Researcher: The target is a DNA-binding MarR family transcriptional regulator from Micrococcales: MSEARGGPGAGHGGHGATDPAELLMRAARTLRRRSAEALAPWELSPHHVRALRVVCAGAGGGETRLSDVAAALRIAPRSATEVVDVLEARGLVERSPSALDRRAVVVRPTAEGERVRAAVERHRAEQSASFLGALTPEERDTLAELLRKVLDE

The starting minibinder, our first parent sequence, is: QSYEEVYEAGISLEESGDTPENVAIDLVLEAPDEPIQDVSAVHSIYMNLPKIKEKAKNIKEGESVVLFFDKGIKLELEFKNGTLYAKVYKEKQ

The predicted pose of the binder on its target:
Amino acid sequence: MSEARGGPGAGHGGHGATDPAELLMRAARTLRRRSAEALAPWELSPHHVRALRVVCAGAGGGETRLSDVAAALRIAPRSATEVVDVLEARGLVERSPSALDRRAVVVRPTAEGERVRAAVERHRAEQSASFLGALTPEERDTLAELLRKVLDE
Amino acid sequence: QSYEEVYEAGISLEESGDTPENVAIDLVLEAPDEPIQDVSAVHSIYMNLPKIKEKAKNIKEGESVVLFFDKGIKLELEFKNGTLYAKVYKEKQ
Repeated sequence: MSEARGGPGAGHGGHGATDPAELLMRAARTLRRRSAEALAPWELSPHHVRALRVVCAGAGGGETRLSDVAAALRIAPRSATEVVDVLEARGLVERSPSALDRRAVVVRPTAEGERVRAAVERHRAEQSASFLGALTPEERDTLAELLRKVLDE
Repeated sequence: QSYEEVYEAGISLEESGDTPENVAIDLVLEAPDEPIQDVSAVHSIYMNLPKIKEKAKNIKEGESVVLFFDKGIKLELEFKNGTLYAKVYKEKQ
């Protein structure tokens, strides 16, 4: 048995009475969308940006292997190869055989790769600040405190 | 040629408080990584966000829009009963 459930008179002007959990979800979606659109100048997807960050983070201490990229991103090894192929084609990373095991492929950032990683991080920070730009510093601190409490931190 | 549905979700425009074009983007960005196991397919969708947004901008109640991307990816957007649905398909083989 089915009946029409939509009645007239659902309030549309009462956005201020919207449940805080619904507002949180809407804010999260909006921030995610804006962050994704902000990557357009670099023509990179989140997987590629995360891979670049992993490669850059490893450059200071040891070898970053292709398998390390796959593990860090939680993607299949073949997918990690495809991601690194894109980064290499754009001159952001380079491959070489491992000095410790020539059967292993090591991935290192180029100078341009380090510059792009830093630029993406800076742009993301600017976008986040802009998203919260309607809030005073005190309101941002309060929001952070409340969110930590909800997340049980 | 046959297609397998790998992702389906819907967002009510009233609940979102946002435009159809923004909701369409939200839907494709919420696709779980595991159902779309091909990173290149996710990348193709990501590189085409402006096209998805443009096609969703004027969608009306009862309408559907279908978009085809590289690597055998098809996206269907359907506006039904105030809710925008996104279905992502991958070509088999």

Where do they meet?

Modeller: On a mostly helical site. The binder's first helix and nearby residues face target R26, R29, R32 and R33. Its second helix lies against target A36, the E43 to H48 stretch, I75 and S79. All structures and effects of sequence changes here are computed, not measured.

Researcher: True or false: H43N weakens binding.

Modeller: False; predicted binding barely shifts. In the second helix, binder H43 packs against target H48. Asparagine instead hydrogen-bonds to target S45 and H47, and the pose moves, apparently an even trade.

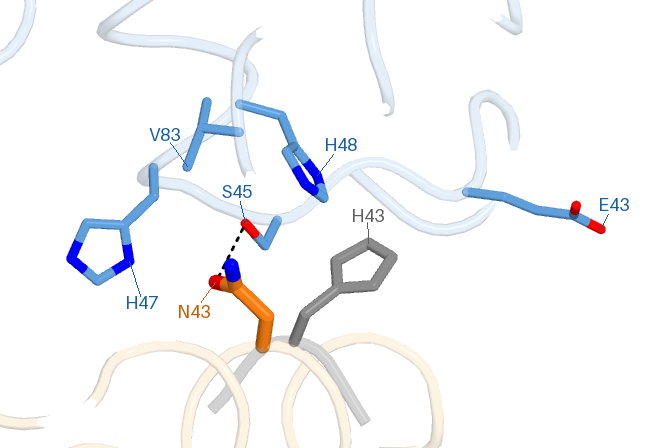
H43N near target S45, H47 and H48, with the old side chain gray, the new one orange and target residues blue. Dashes in these pictures mark polar contacts in a single prediction; the description keeps to bonds found in a majority of the models.

Researcher: Tell me whether E15N improves affinity.

Modeller: No, predicted affinity drops sharply. Binder E15, in a loop, only grazes target E22 and R26, yet with asparagine the complex cannot be modelled confidently.

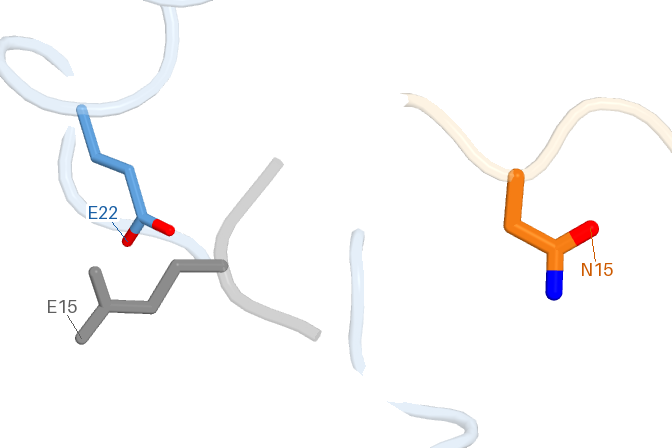
E15N overlaid on the parent's pose, near target E22.

Researcher: Does E15Q leave affinity intact?

Modeller: No, it is predicted to fall steeply, again without a reliable pose. Glutamine keeps glutamate's length, which suggests the missing charge matters.

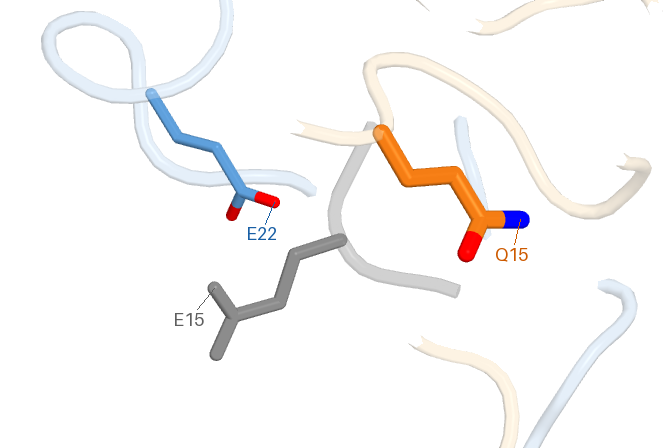
E15Q overlaid on the parent's pose, near target E22.

Researcher: True or false: E15L makes a weaker binder.

Modeller: True, far weaker in the prediction, with no dependable placement. All three replacements remove an acid near an arginine-rich surface. Longer-range attraction may explain what the faint contacts cannot.

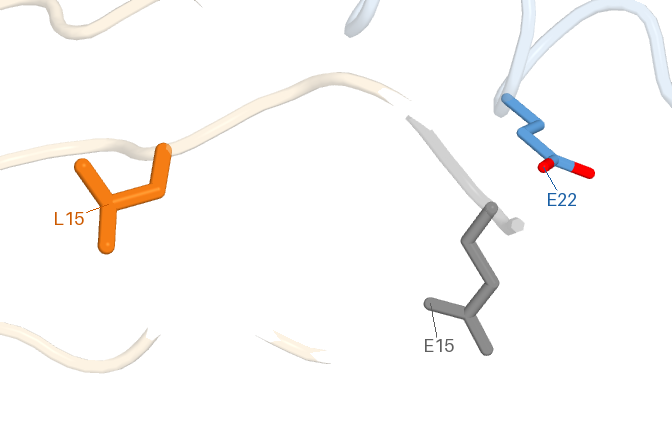
E15L overlaid on the parent's pose, near target E22.

Researcher: Does E30W+Y46M improve affinity?

Modeller: No, predicted affinity drops. In the first helix, binder E30 forms a salt bridge with target R29, whereas tryptophan just brushes target R32. In the second, methionine keeps tyrosine's packing against target A36, S45 and P46. Binder L29 also loses its backbone hydrogen bond to target R32. Either replacement could be responsible.

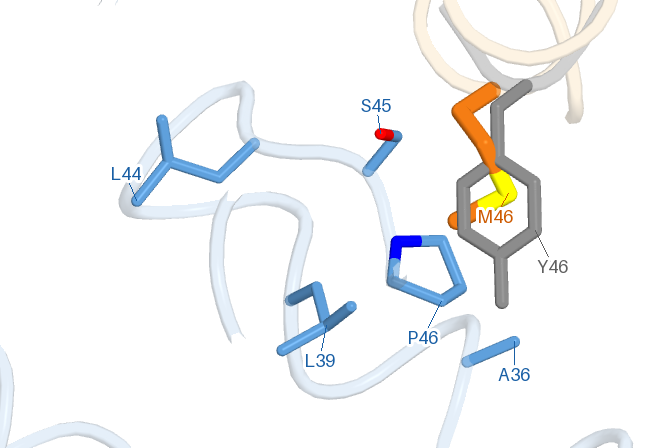
Y46M near target A36, S45 and P46.

Researcher: Is affinity intact with N22E?

Modeller: No, the predicted loss is large, and the pose becomes uncertain. Binder N22, in the first helix, packs against and hydrogen-bonds to target R33. Binder D18 and D26 already pair with that arginine, so a third acid may crowd them.

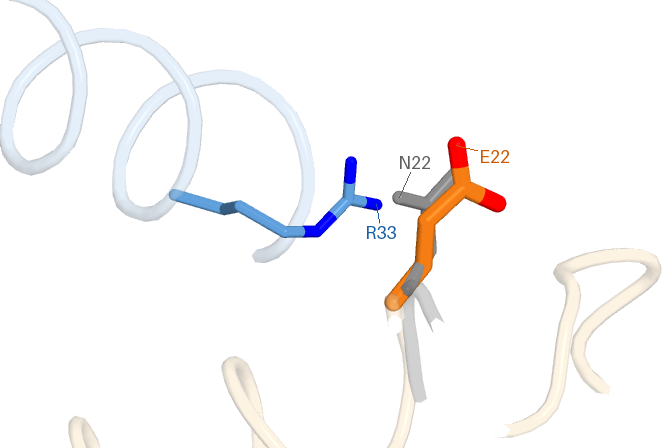
N22E beside target R33.

Researcher: True or false: H43Y weakens binding.

Modeller: False, predicted binding strengthens. Tyrosine keeps histidine's packing against target H48, adds target V86 and hydrogen-bonds to target R90. The larger ring and its hydroxyl seem to reach more surface. This mutant becomes the parent sequence.

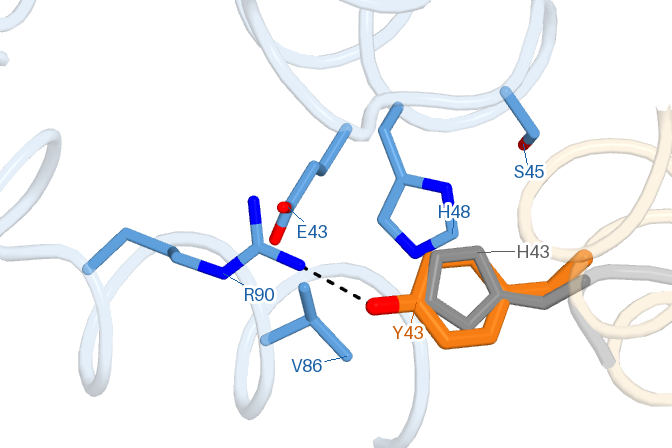
H43Y among target H48, V86 and R90.

Researcher: Tell me whether Y46N raises affinity.

Modeller: No, computed affinity falls a long way. Binder Y46 lies against target A36, L39, S45 and P46, while asparagine reaches only the last two. A small polar side chain probably leaves the nonpolar part uncovered.

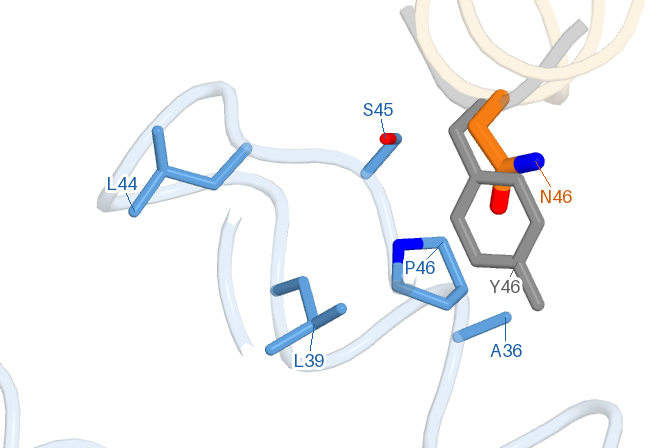
Y46N near target A36, L39, S45 and P46.

Researcher: Does D18E leave affinity intact?

Modeller: Predicted affinity actually increases. This binder loop position keeps its salt bridge to target R33. Binder N22 gains a backbone hydrogen bond to that arginine, and binder Y43 bonds to the backbone of target E43, although binder D38 comes near the like-charged target E82. The longer acid may let the interface settle better. D18E joins the parent sequence.

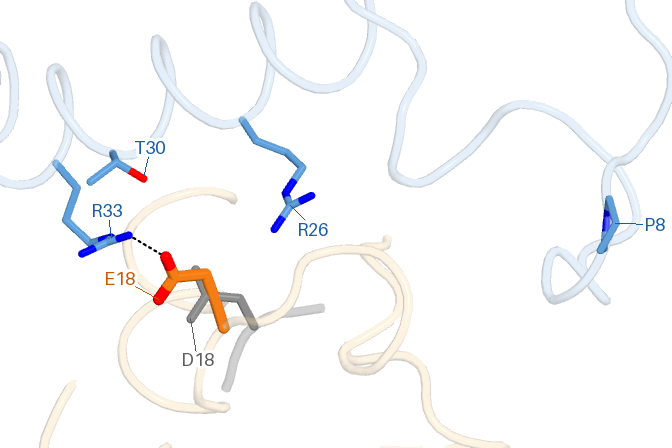
D18E near target R26, T30 and R33.

Researcher: True or false: V42Q+K80L weakens binding.

Modeller: True, and greatly, by prediction. Binder V42, in the second helix, packs against target H47. Glutamine contacts target S45, P46 and H47, hydrogen-bonding to the serine and the histidine's backbone. But binder V39 loses target I75, and binder N22 loses its backbone bond to target R33. Binder strand position 80 makes no lasting contact either way. The two replacements cannot be separated, but extra hydrogen bonds evidently guarantee nothing.

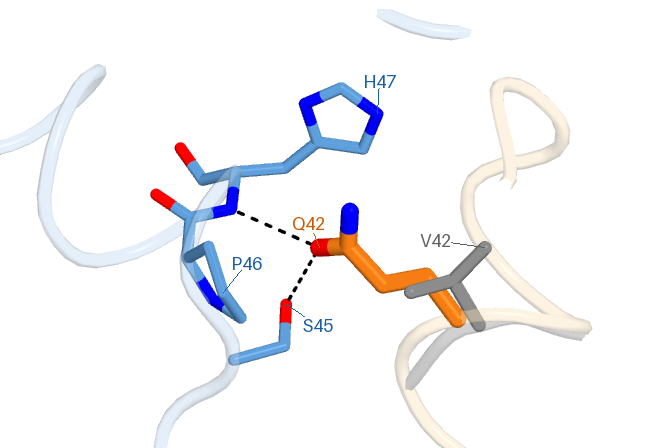
V42Q beside target S45, P46 and H47.

Researcher: Does F69K improve affinity?

Modeller: No, predicted affinity plunges, leaving no trustworthy pose. Binder F69, in the second strand, has no consistent target contact, so the interface offers no explanation.

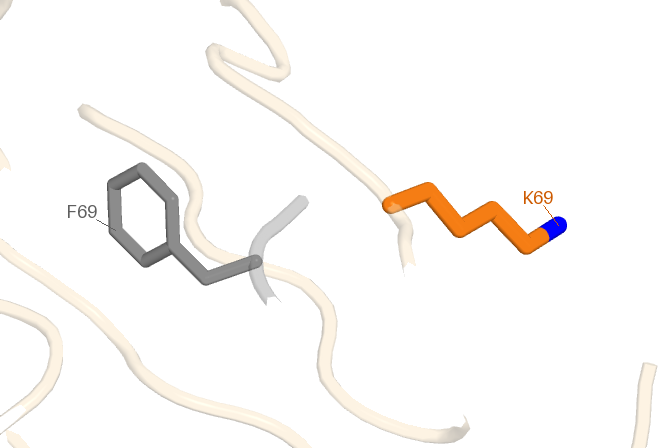
F69K overlaid on the parent's pose, with no target residue close enough to draw.

Researcher: Does P35Y+F69K preserve affinity?

Modeller: Predicted affinity actually rises, and both replacements enter the parent sequence. Binder position 35 lies at the end of the first helix, and neither position contacts the target steadily, before or after. Adding P35Y reverses the effect of F69K, perhaps through the binder's own fold, though contacts cannot show how.

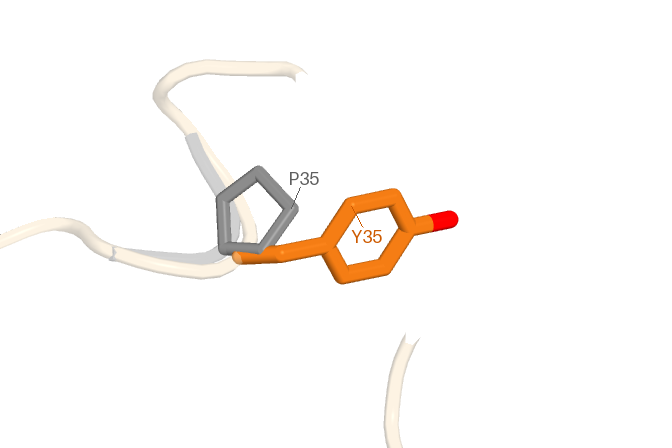
P35Y, with no target residue close enough to draw.

Researcher: True or false: S16A+P50A weakens binding.

Modeller: False; modelled binding hardly changes, though the pose moves. In this parent, binder loop residue S16 only skims target R26, while alanine makes a backbone hydrogen bond to it. Binder position 50, in the second helix, has no regular contact as proline or alanine.

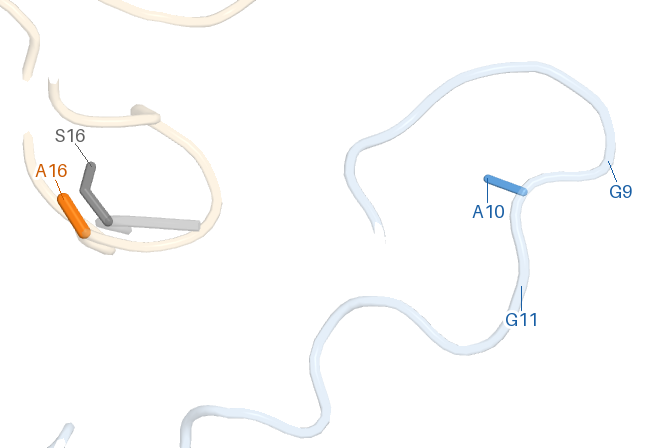
S16A near target G9, A10 and G11.

Researcher: Tell me whether M47L improves affinity.

Modeller: No, predicted affinity is steady. Binder M47, in the second helix, rests against target E43 and L44. Leucine keeps only E43 as the pose adjusts, so the L44 contact seems dispensable here.

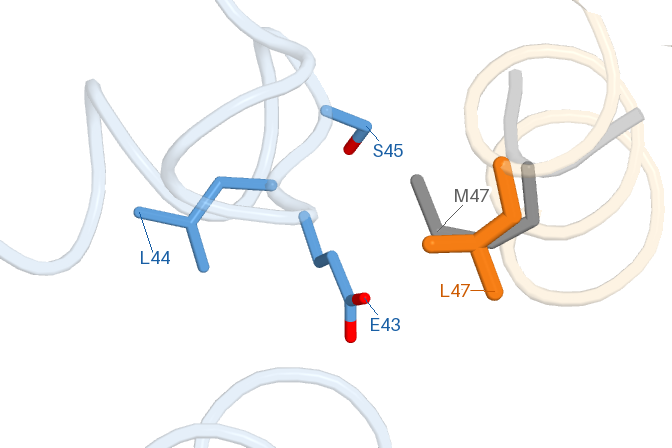
M47L beside target E43 and L44.

Researcher: Does S16A+E34Q leave affinity intact?

Modeller: Yes, it is predicted to hold. Binder A16 again makes the backbone bond to target R26. Binder position 34, in the first helix, has no persistent contact, charged or neutral. The parent sequence is unchanged.

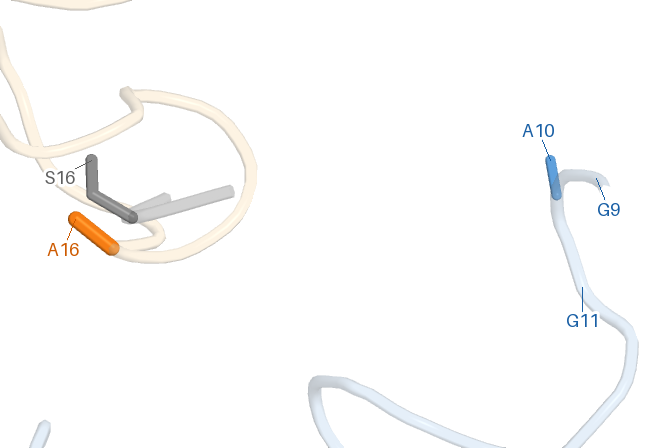
S16A close to target G9, A10 and G11.

Researcher: True or false: E14D+Y43M makes a weaker binder.

Modeller: True, much weaker as modelled. Binder Y43 packs against target H48 and V86 and bonds to the backbone of target E43; methionine touches only target S45 and H48. The pose shifts, parting binder V42 from target H47 and binder M47 from target L44. Losing tyrosine is a plausible cause, but the loop replacement E14D may contribute despite having no steady contact.

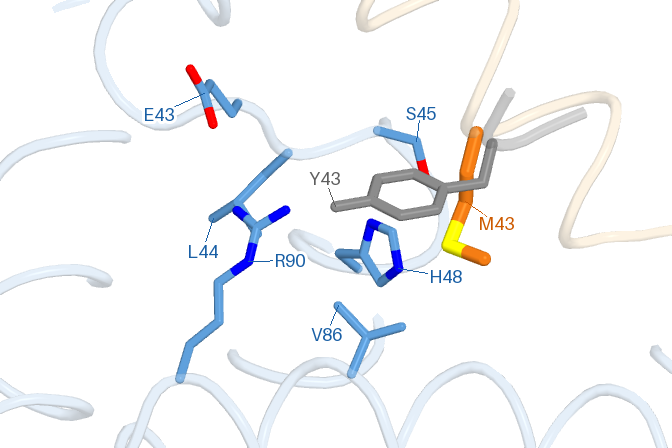
Y43M near target E43, S45, H48 and V86.

Researcher: Does S16A+P32V improve affinity?

Modeller: Yes, predicted affinity improves, and both are kept. Binder A16 bonds to target R26 through the backbone, while binder position 32, in the first helix, makes no lasting contact before or after. The pose shifts, bringing binder Y46 against target L39 and easing binder D38 away from target E82. Binder L29 loses its backbone bond to target R32, and binder E30 its salt bridge to target R29. S16A gave no gain in its other pairings, which hints at P32V or the combination.

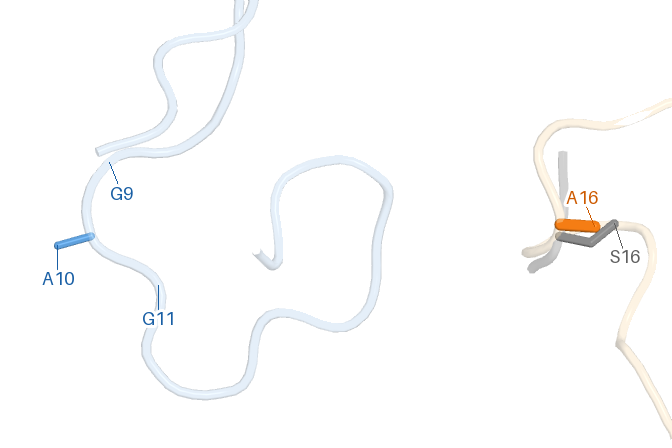
S16A with target G9, A10 and G11.

Researcher: Which design is best overall?

Modeller: That mutant, S16A+D18E+P32V+P35Y+H43Y+F69K relative to the start. It has a confidently modelled interface and far better predicted binding: QSYEEVYEAGISLEEAGETPENVAIDLVLEAVDEYIQDVSAVYSIYMNLPKIKEKAKNIKEGESVVLFKDKGIKLELEFKNGTLYAKVYKEKQ

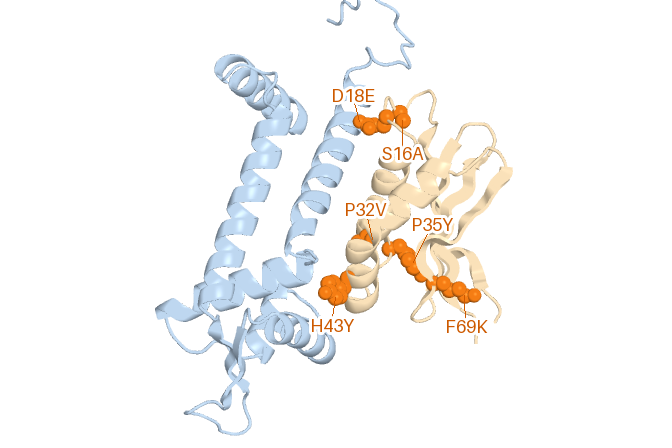
The final complex, with the target pale blue, the binder pale orange and side chains that differ from the start as orange spheres.

Researcher: What does this target want from a binder?

Modeller: The predictions favor well-placed acids facing its arginines: binder E18 and D26 at target R33, binder D33 at target R32, and glutamate retained at binder position 15. Neutral binder N22 and nonpolar I11, I25 and L29 pack along those arginines, and binder K53 pairs with target E37.

On the second helix, they favor tyrosines: binder Y43 against target H48 and V86, and binder Y46 over target A36, L39, S45 and P46. Binder V39 and V42 supply compact packing against target H47, and binder position 47 accepts methionine or leucine.

They argue against neutralizing binder E15, adding an acid at binder position 22, putting a small polar residue at binder position 46, or introducing F69K without P35Y.